The target is a bacterial polymerase beta nucleotidyltransferase domain-containing protein.

Target sequence: MDISKCANYLKDKEKRKIWEREKIRRKAMAKLSLLNKILSNFSEVKKAYIFGSIIKEGKFRENSDIDIALEGKVKGDYFLIWSELEEKLNEGVDLRILNSGVTSQIIKKEGKLIYERRN

Starting antibody Fv, numbered sequentially along each chain: VH: QVQLQESGAELVRPGASVKLSCKASGYTFTSNYMNWVKQRPGQGLEWIGNINQGLGRTNYNQKFKDKATLTVDKSSNTAYIQLSSPTSEDSAVYYCTRSYNAYIYWGQGTTLTVSA VL: DIQLTQSPALMSASPGEKVTMTCSASSSEYPMYWYQQKPRSSPKPWIYLTDNLESGVPARFSGSGSGTSYSLTISSMEAEDAATYYCQQATPKAMTFGGGTKLELK

Here is the predicted structure of the unmutated complex.
Amino acid sequence: MDISKCANYLKDKEKRKIWEREKIRRKAMAKLSLLNKILSNFSEVKKAYIFGSIIKEGKFRENSDIDIALEGKVKGDYFLIWSELEEKLNEGVDLRILNSGVTSQIIKKEGKLIYERRN
Amino acid sequence: QVQLQESGAELVRPGASVKLSCKASGYTFTSNYMNWVKQRPGQGLEWIGNINQGLGRTNYNQKFKDKATLTVDKSSNTAYIQLSSPTSEDSAVYYCTRSYNAYIYWGQGTTLTVSA
Amino acid sequence: DIQLTQSPALMSASPGEKVTMTCSASSSEYPMYWYQQKPRSSPKPWIYLTDNLESGVPARFSGSGSGTSYSLTISSMEAEDAATYYCQQATPKAMTFGGGTKLELK
């Protein structure tokens, strides 16, 4: 087998894996259109961000969780919000509550705002 | 009020499969997850896993992935944990827990003894 | 991954003494809970969402948290407070418990 043909075969195989992951990511991203309706039922949720692999091309996998961070006084509703999100989206969700810490600042800076409650 | 009623104490031989139950009663919760927790005598609390009652989705602590199988029966509002090939290391109290909003409810615990 | 480190593992206090135990978490973005457990009993929810007392918990108990450091405080030890206390944090895929602090009556 020609070394060049073997290298091309492996390169093409990797491209197909990335394409398949991107299909999965786009399907999951489409489901996030439900987020506004879901989160509007929780009056203390002021904002929501997505971050991590869901916003990175080719990085979201079939068993990945959607990383969501909430702003607001939502600790009392944490388990209820998490359950509603997983049930309605039919996707695994990693739900975080934003605070004044460094990790929360990074999420606000590098994540994508996808919900904001109107007053 | 919400109650979690667990099955009675079990005494089994090593290798004999065992299935413990947790029946929920009271008002319907919006939370769909039931958790299982293990506590060996004189030891701390270990989370085994949980199961979404509506979707059947499970999450396992990696330590227990080959030991425990979580199932639910929606019609009886009962969750189950099945332990495969029990050893003396599986002798413990097993708790079921369920959350609702900010509150977490616990069953009374089921003592499992695996003896030679 | 959440990791919880409770300290001390064992402590003693006389009636009337102030008691403080700590729980160090690897993450501050998840809810924190505390449980009291006495021998032959299931863990009892004690403090939820860092600083809220469960119904029936004596007012001498309080919880606090700053960053990844959390504490449970008893302002004045009572004999009935002798128990093991666990901290707990949950992610969507796991519950994590601290190793526990055993509080004994001196």

All structures and binding outcomes described here are computed predictions, not laboratory measurements.

The first candidate carries VL P92S in CDR-L3, and predicted affinity increases. Proline rests against target W82 and D94. Serine keeps the W82 contact and hydrogen-bonds to target Y78, D94 and the L95 backbone. Its hydroxyl and backbone NH, both absent from proline, probably suit this polar strand edge, though the whole pose also shifts. This becomes the running best.

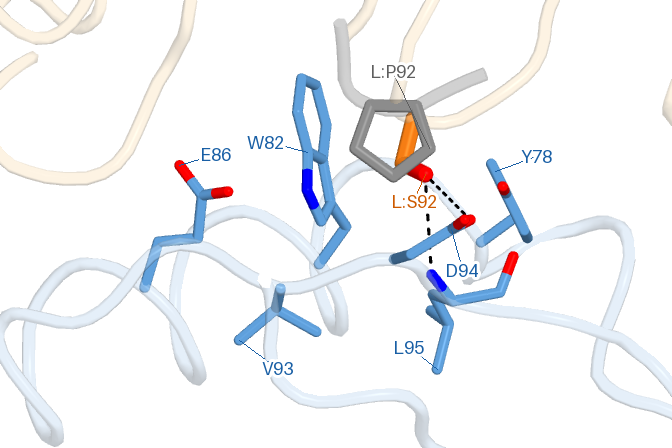
VL P92S, with the old side chain gray, the new one orange, and target Y78, W82, D94 and L95 blue. Only one of the repeated predictions is pictured each time, with dashes for its possible hydrogen bonds; the text follows the consensus of the predictions, so the two can differ.

With VL P31F in CDR-L1, the ranking is essentially unchanged. Phenylalanine retains proline's contacts with target Y78 and F79 and reaches K75, while VL L49 loses target G76. The extra reach brings no clear benefit, so proline stays.

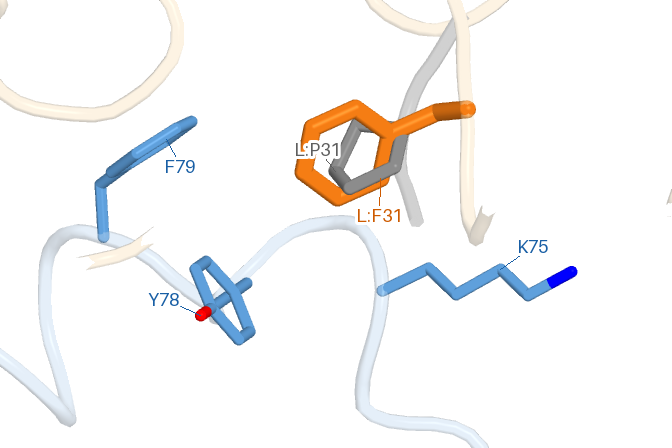
VL P31F beside target K75, Y78 and F79.

VL P31L, at the same position, ranks higher. Leucine also touches target K75, Y78 and F79, and the VL S28 backbone regains a hydrogen bond to target N99. Since phenylalanine reaches the same residues, the advantage may lie in how a smaller, branched side chain fits among them. The edit is kept.

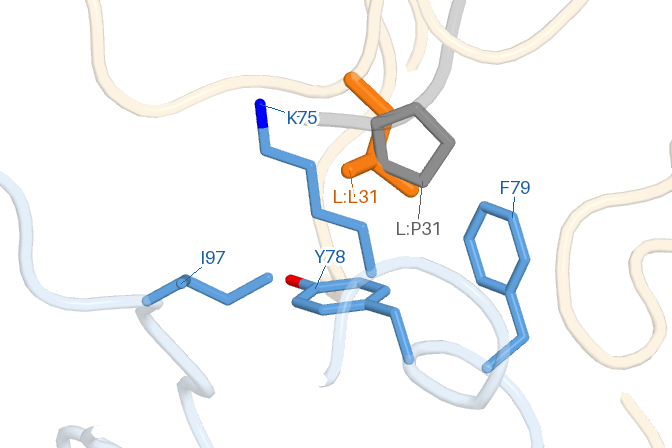
VL P31L among target K75, Y78, F79 and I97.

Next comes VL Y30R in CDR-L1, and predicted affinity decreases. Tyrosine only grazes target K75. Arginine forms a salt bridge with target D94 but also approaches target R96, where repulsion between like charges may outweigh the gain. VL K93 loses its packing against target D94 too. Tyrosine stays.

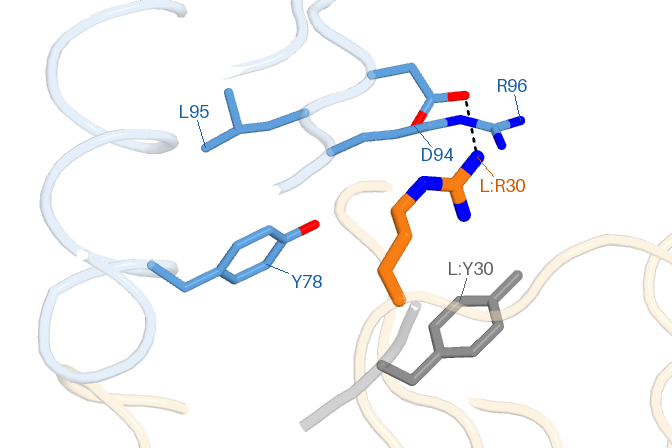
VL Y30R near target Y78, D94, L95 and R96.

The candidate with VH N52Y in CDR-H2 ranks lower. Asparagine lies at the fringe of target E86, and the larger tyrosine merely brushes target S83 and E87. The ring seems to find no useful seat on this polar stretch of helix, although contacts elsewhere change in both directions. The edit is dropped.

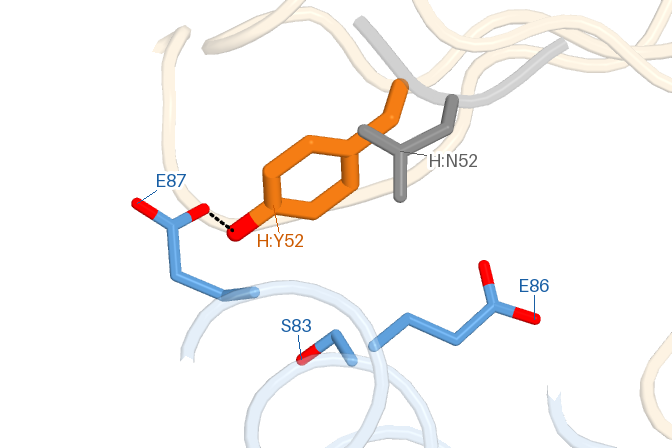
VH N52Y beside target S83, E86 and E87.

VL L31W decreases predicted affinity. Tryptophan keeps target K75 and Y78 but trades F79 for V74, and VH R57 loses its salt bridge to target E86. Of the residues tried here, it alone misses F79, suggesting that it is too bulky to settle where leucine does. Leucine remains.

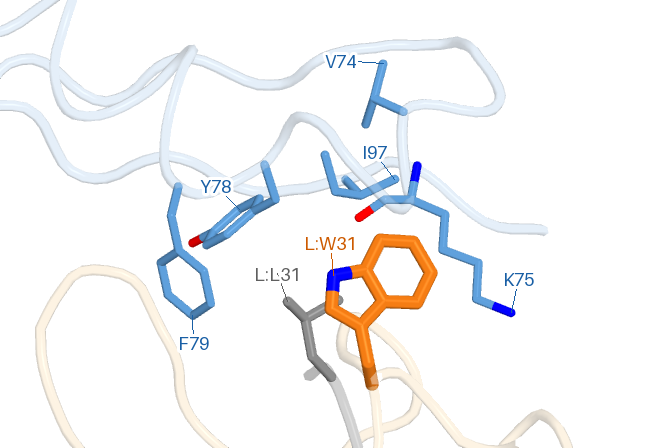
VL L31W with target V74, K75, Y78 and F79.

Pairing VH Y33F in CDR-H1 with VH L55I in CDR-H2 increases predicted affinity. Without its hydroxyl, VH F33 gives up a hydrogen bond to target E86, but it holds W82 and adds S83. Isoleucine sits against target E86 and E87, which leucine hardly reaches. The polar contacts rearrange: VH S31 bonds to target E87 and VH N52 to target E86, while VH R57 loses its bridge there. A closer fit along the helix is plausible, but neither edit can be credited alone. Both join the running best.

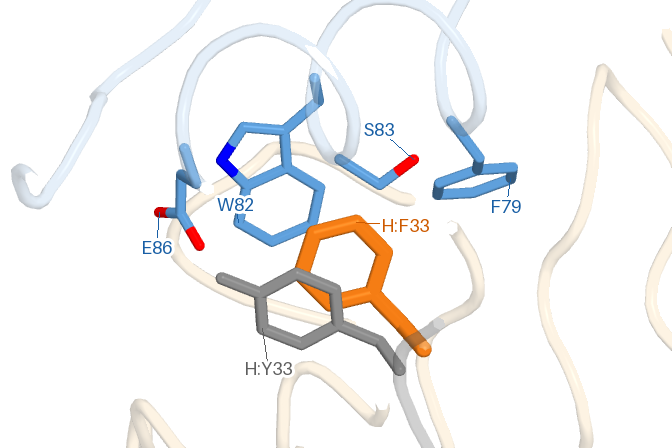
VH Y33F with target F79, W82, S83 and E86.

VH Y100R in CDR-H3 ranks lower and is set aside. Tyrosine skims target F79 and L80, whereas arginine lies against L80 and makes a main-chain hydrogen bond with it. However, neighbouring VH N101 loses its own main-chain bond to target F79, so the local gain may come at the expense of the loop's placement.

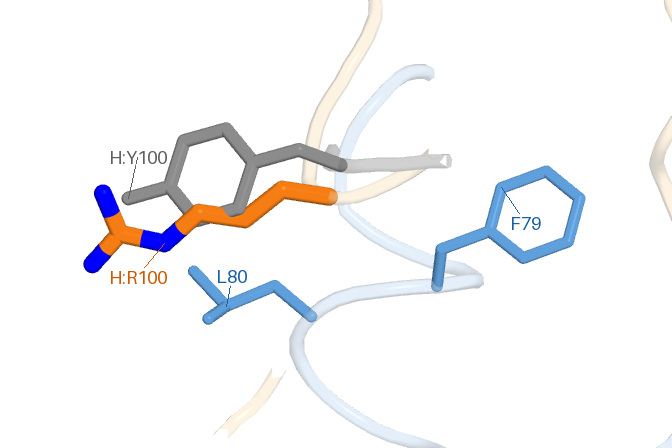
VH Y100R next to target F79 and L80.

Together, VL S28A and VL Y30N leave predicted affinity about level. Alanine loses serine's backbone hydrogen bond to target N99, while asparagine gains one to target K75, previously a glancing contact. VL L31 also slips off target F79. Gains and losses appear to cancel, and neither edit is retained.

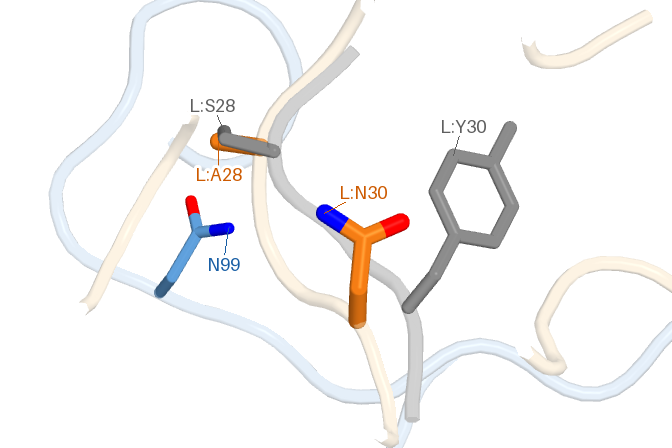
VL Y30N and VL S28A, shown with target N99.

With VH N101T in CDR-H3, the candidate ranks higher. Threonine preserves the main-chain bond to target F79, adds one to Y78 and leans against L80. Its branched side chain may steady the loop in a shape that pairs with the start of the helix. Farther away, VH R57 engages target D65 and the N63 backbone. This edit is carried forward.

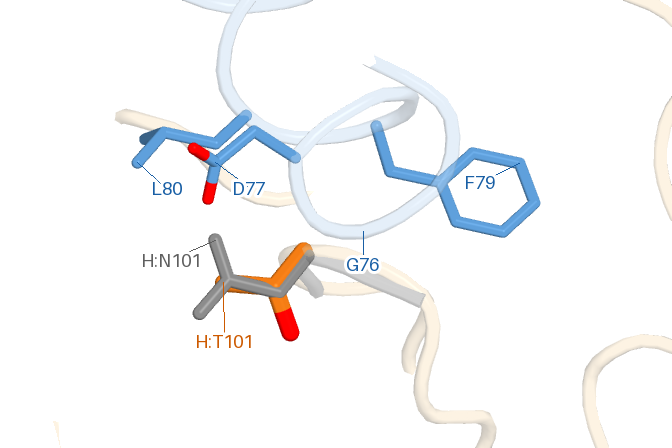
VH N101T near target G76, D77, F79 and L80.

Combining VH S99W and VH Y100F in CDR-H3 decreases predicted affinity sharply. Tryptophan touches target F79, as serine already does, while phenylalanine loses tyrosine's contact with target L80. The main-chain bond from VH T101 to target Y78 also disappears. Crowding by tryptophan could displace the loop, but the missing tyrosine hydroxyl may matter too. Both edits are discarded.

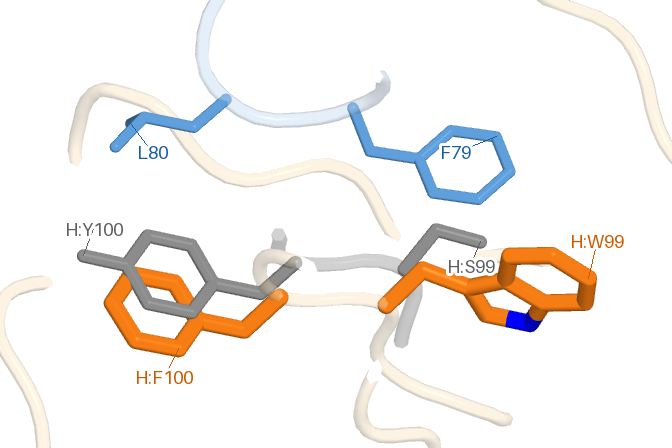
VH S99W and VH Y100F with target F79 and L80.

VL E29V and VL Y30S, made together in CDR-L1, rank higher. Neither glutamate nor valine holds a lasting target contact. Serine keeps the backbone bond to target K75 and the I97 contact that tyrosine makes by this stage, but lets go of R96. Elsewhere, VH F33 reaches target F79 and VL S28 gains a bond to target N99, while other contacts lapse. These exchanges do not clearly explain the gain or single out either edit. The pair enters the running best.

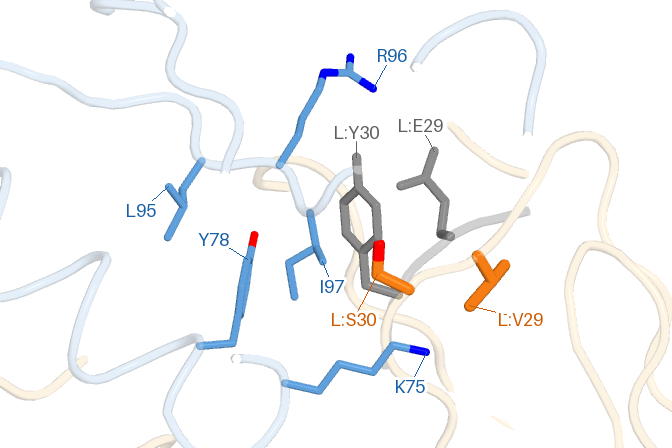
VL Y30S and VL E29V with target K75, Y78, R96 and I97.

Predicted affinity decreases when VH Y100W accompanies VL S30M. Tryptophan has only a loose hold on target L80, where tyrosine sits firmly. Methionine adds contacts with target Y78 and R96, yet hydrogen bonds from VL S28 to target N99 and VL T91 to target Y78 vanish. Added bulk at either site may disturb the fit, and neither edit is kept.

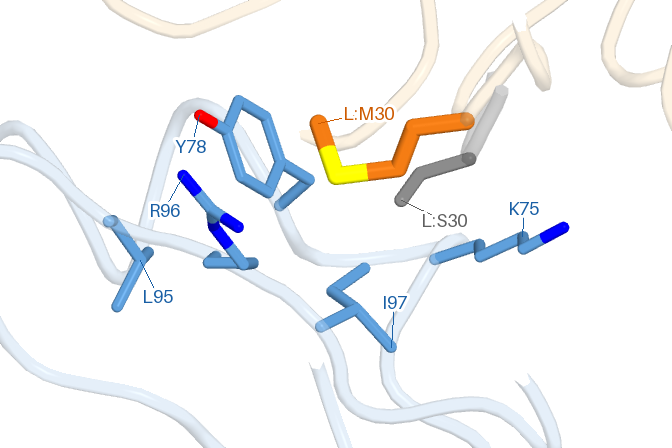
VL S30M among target K75, Y78, R96 and I97.

The candidate bearing VL A90P in CDR-L3 ranks far lower. Both residues touch target F79, so that contact does not explain the drop. Proline restricts the backbone and removes its NH, which could reshape the loop and shift the binder. Consistent with this, VH R57 loses its bonds to the target N63 and S64 backbone. Alanine stays.

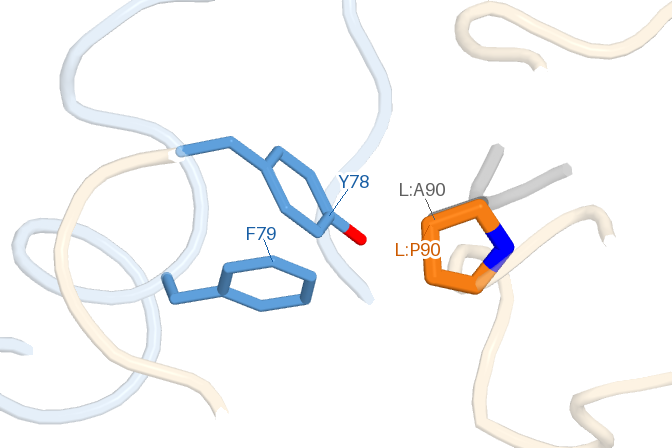
VL A90P beside target Y78 and F79.

The best design overall combines VH Y33F, L55I and N101T with VL E29V, Y30S, P31L and P92S. It ranks far higher than the start, and its interface is confidently predicted.

Final sequence: VH: QVQLQESGAELVRPGASVKLSCKASGYTFTSNFMNWVKQRPGQGLEWIGNINQGIGRTNYNQKFKDKATLTVDKSSNTAYIQLSSPTSEDSAVYYCTRSYTAYIYWGQGTTLTVSA VL: DIQLTQSPALMSASPGEKVTMTCSASSSVSLMYWYQQKPRSSPKPWIYLTDNLESGVPARFSGSGSGTSYSLTISSMEAEDAATYYCQQATSKAMTFGGGTKLELK

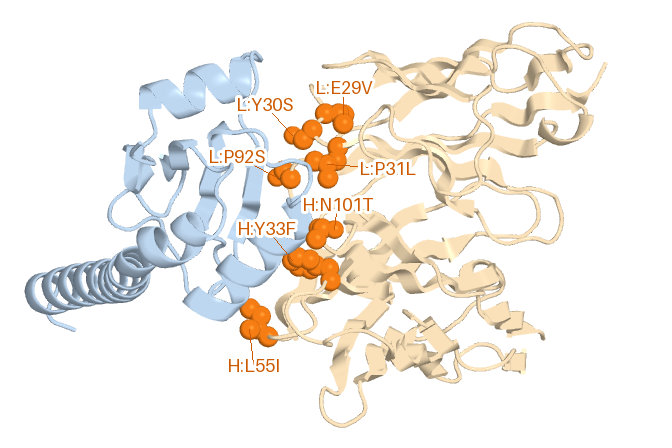
The final complex, with the target pale blue, the binder pale orange and side chains that differ from the start as orange spheres.

Against this target, the predictions favor a snug, largely nonpolar fit around target Y78, F79, L80 and W82. It comes from leucine at VL 31, phenylalanine at VH 33, tyrosine at VH 100 and small residues at VH 99 and VL 90, with threonine at VH 101 supporting main-chain pairing.

Around that core, they favor compact hydrogen-bonding side chains: VL S92 for target D94 and R96, and VH S31 and N52 for the acidic helix at target E84, E86 and E87, with VH I55 alongside. Positive charge suits VH 57 and VL 93, facing target D65.

They disfavor arginine at VL 30 or VH 100, tryptophan at VL 31, tyrosine at VH 52 and especially proline at VL 90. Tryptophan at VH 99 or 100 also looks risky, though it appears only in paired edits. An added contact is a poor guide to predicted affinity when neighbouring hydrogen bonds are lost in exchange.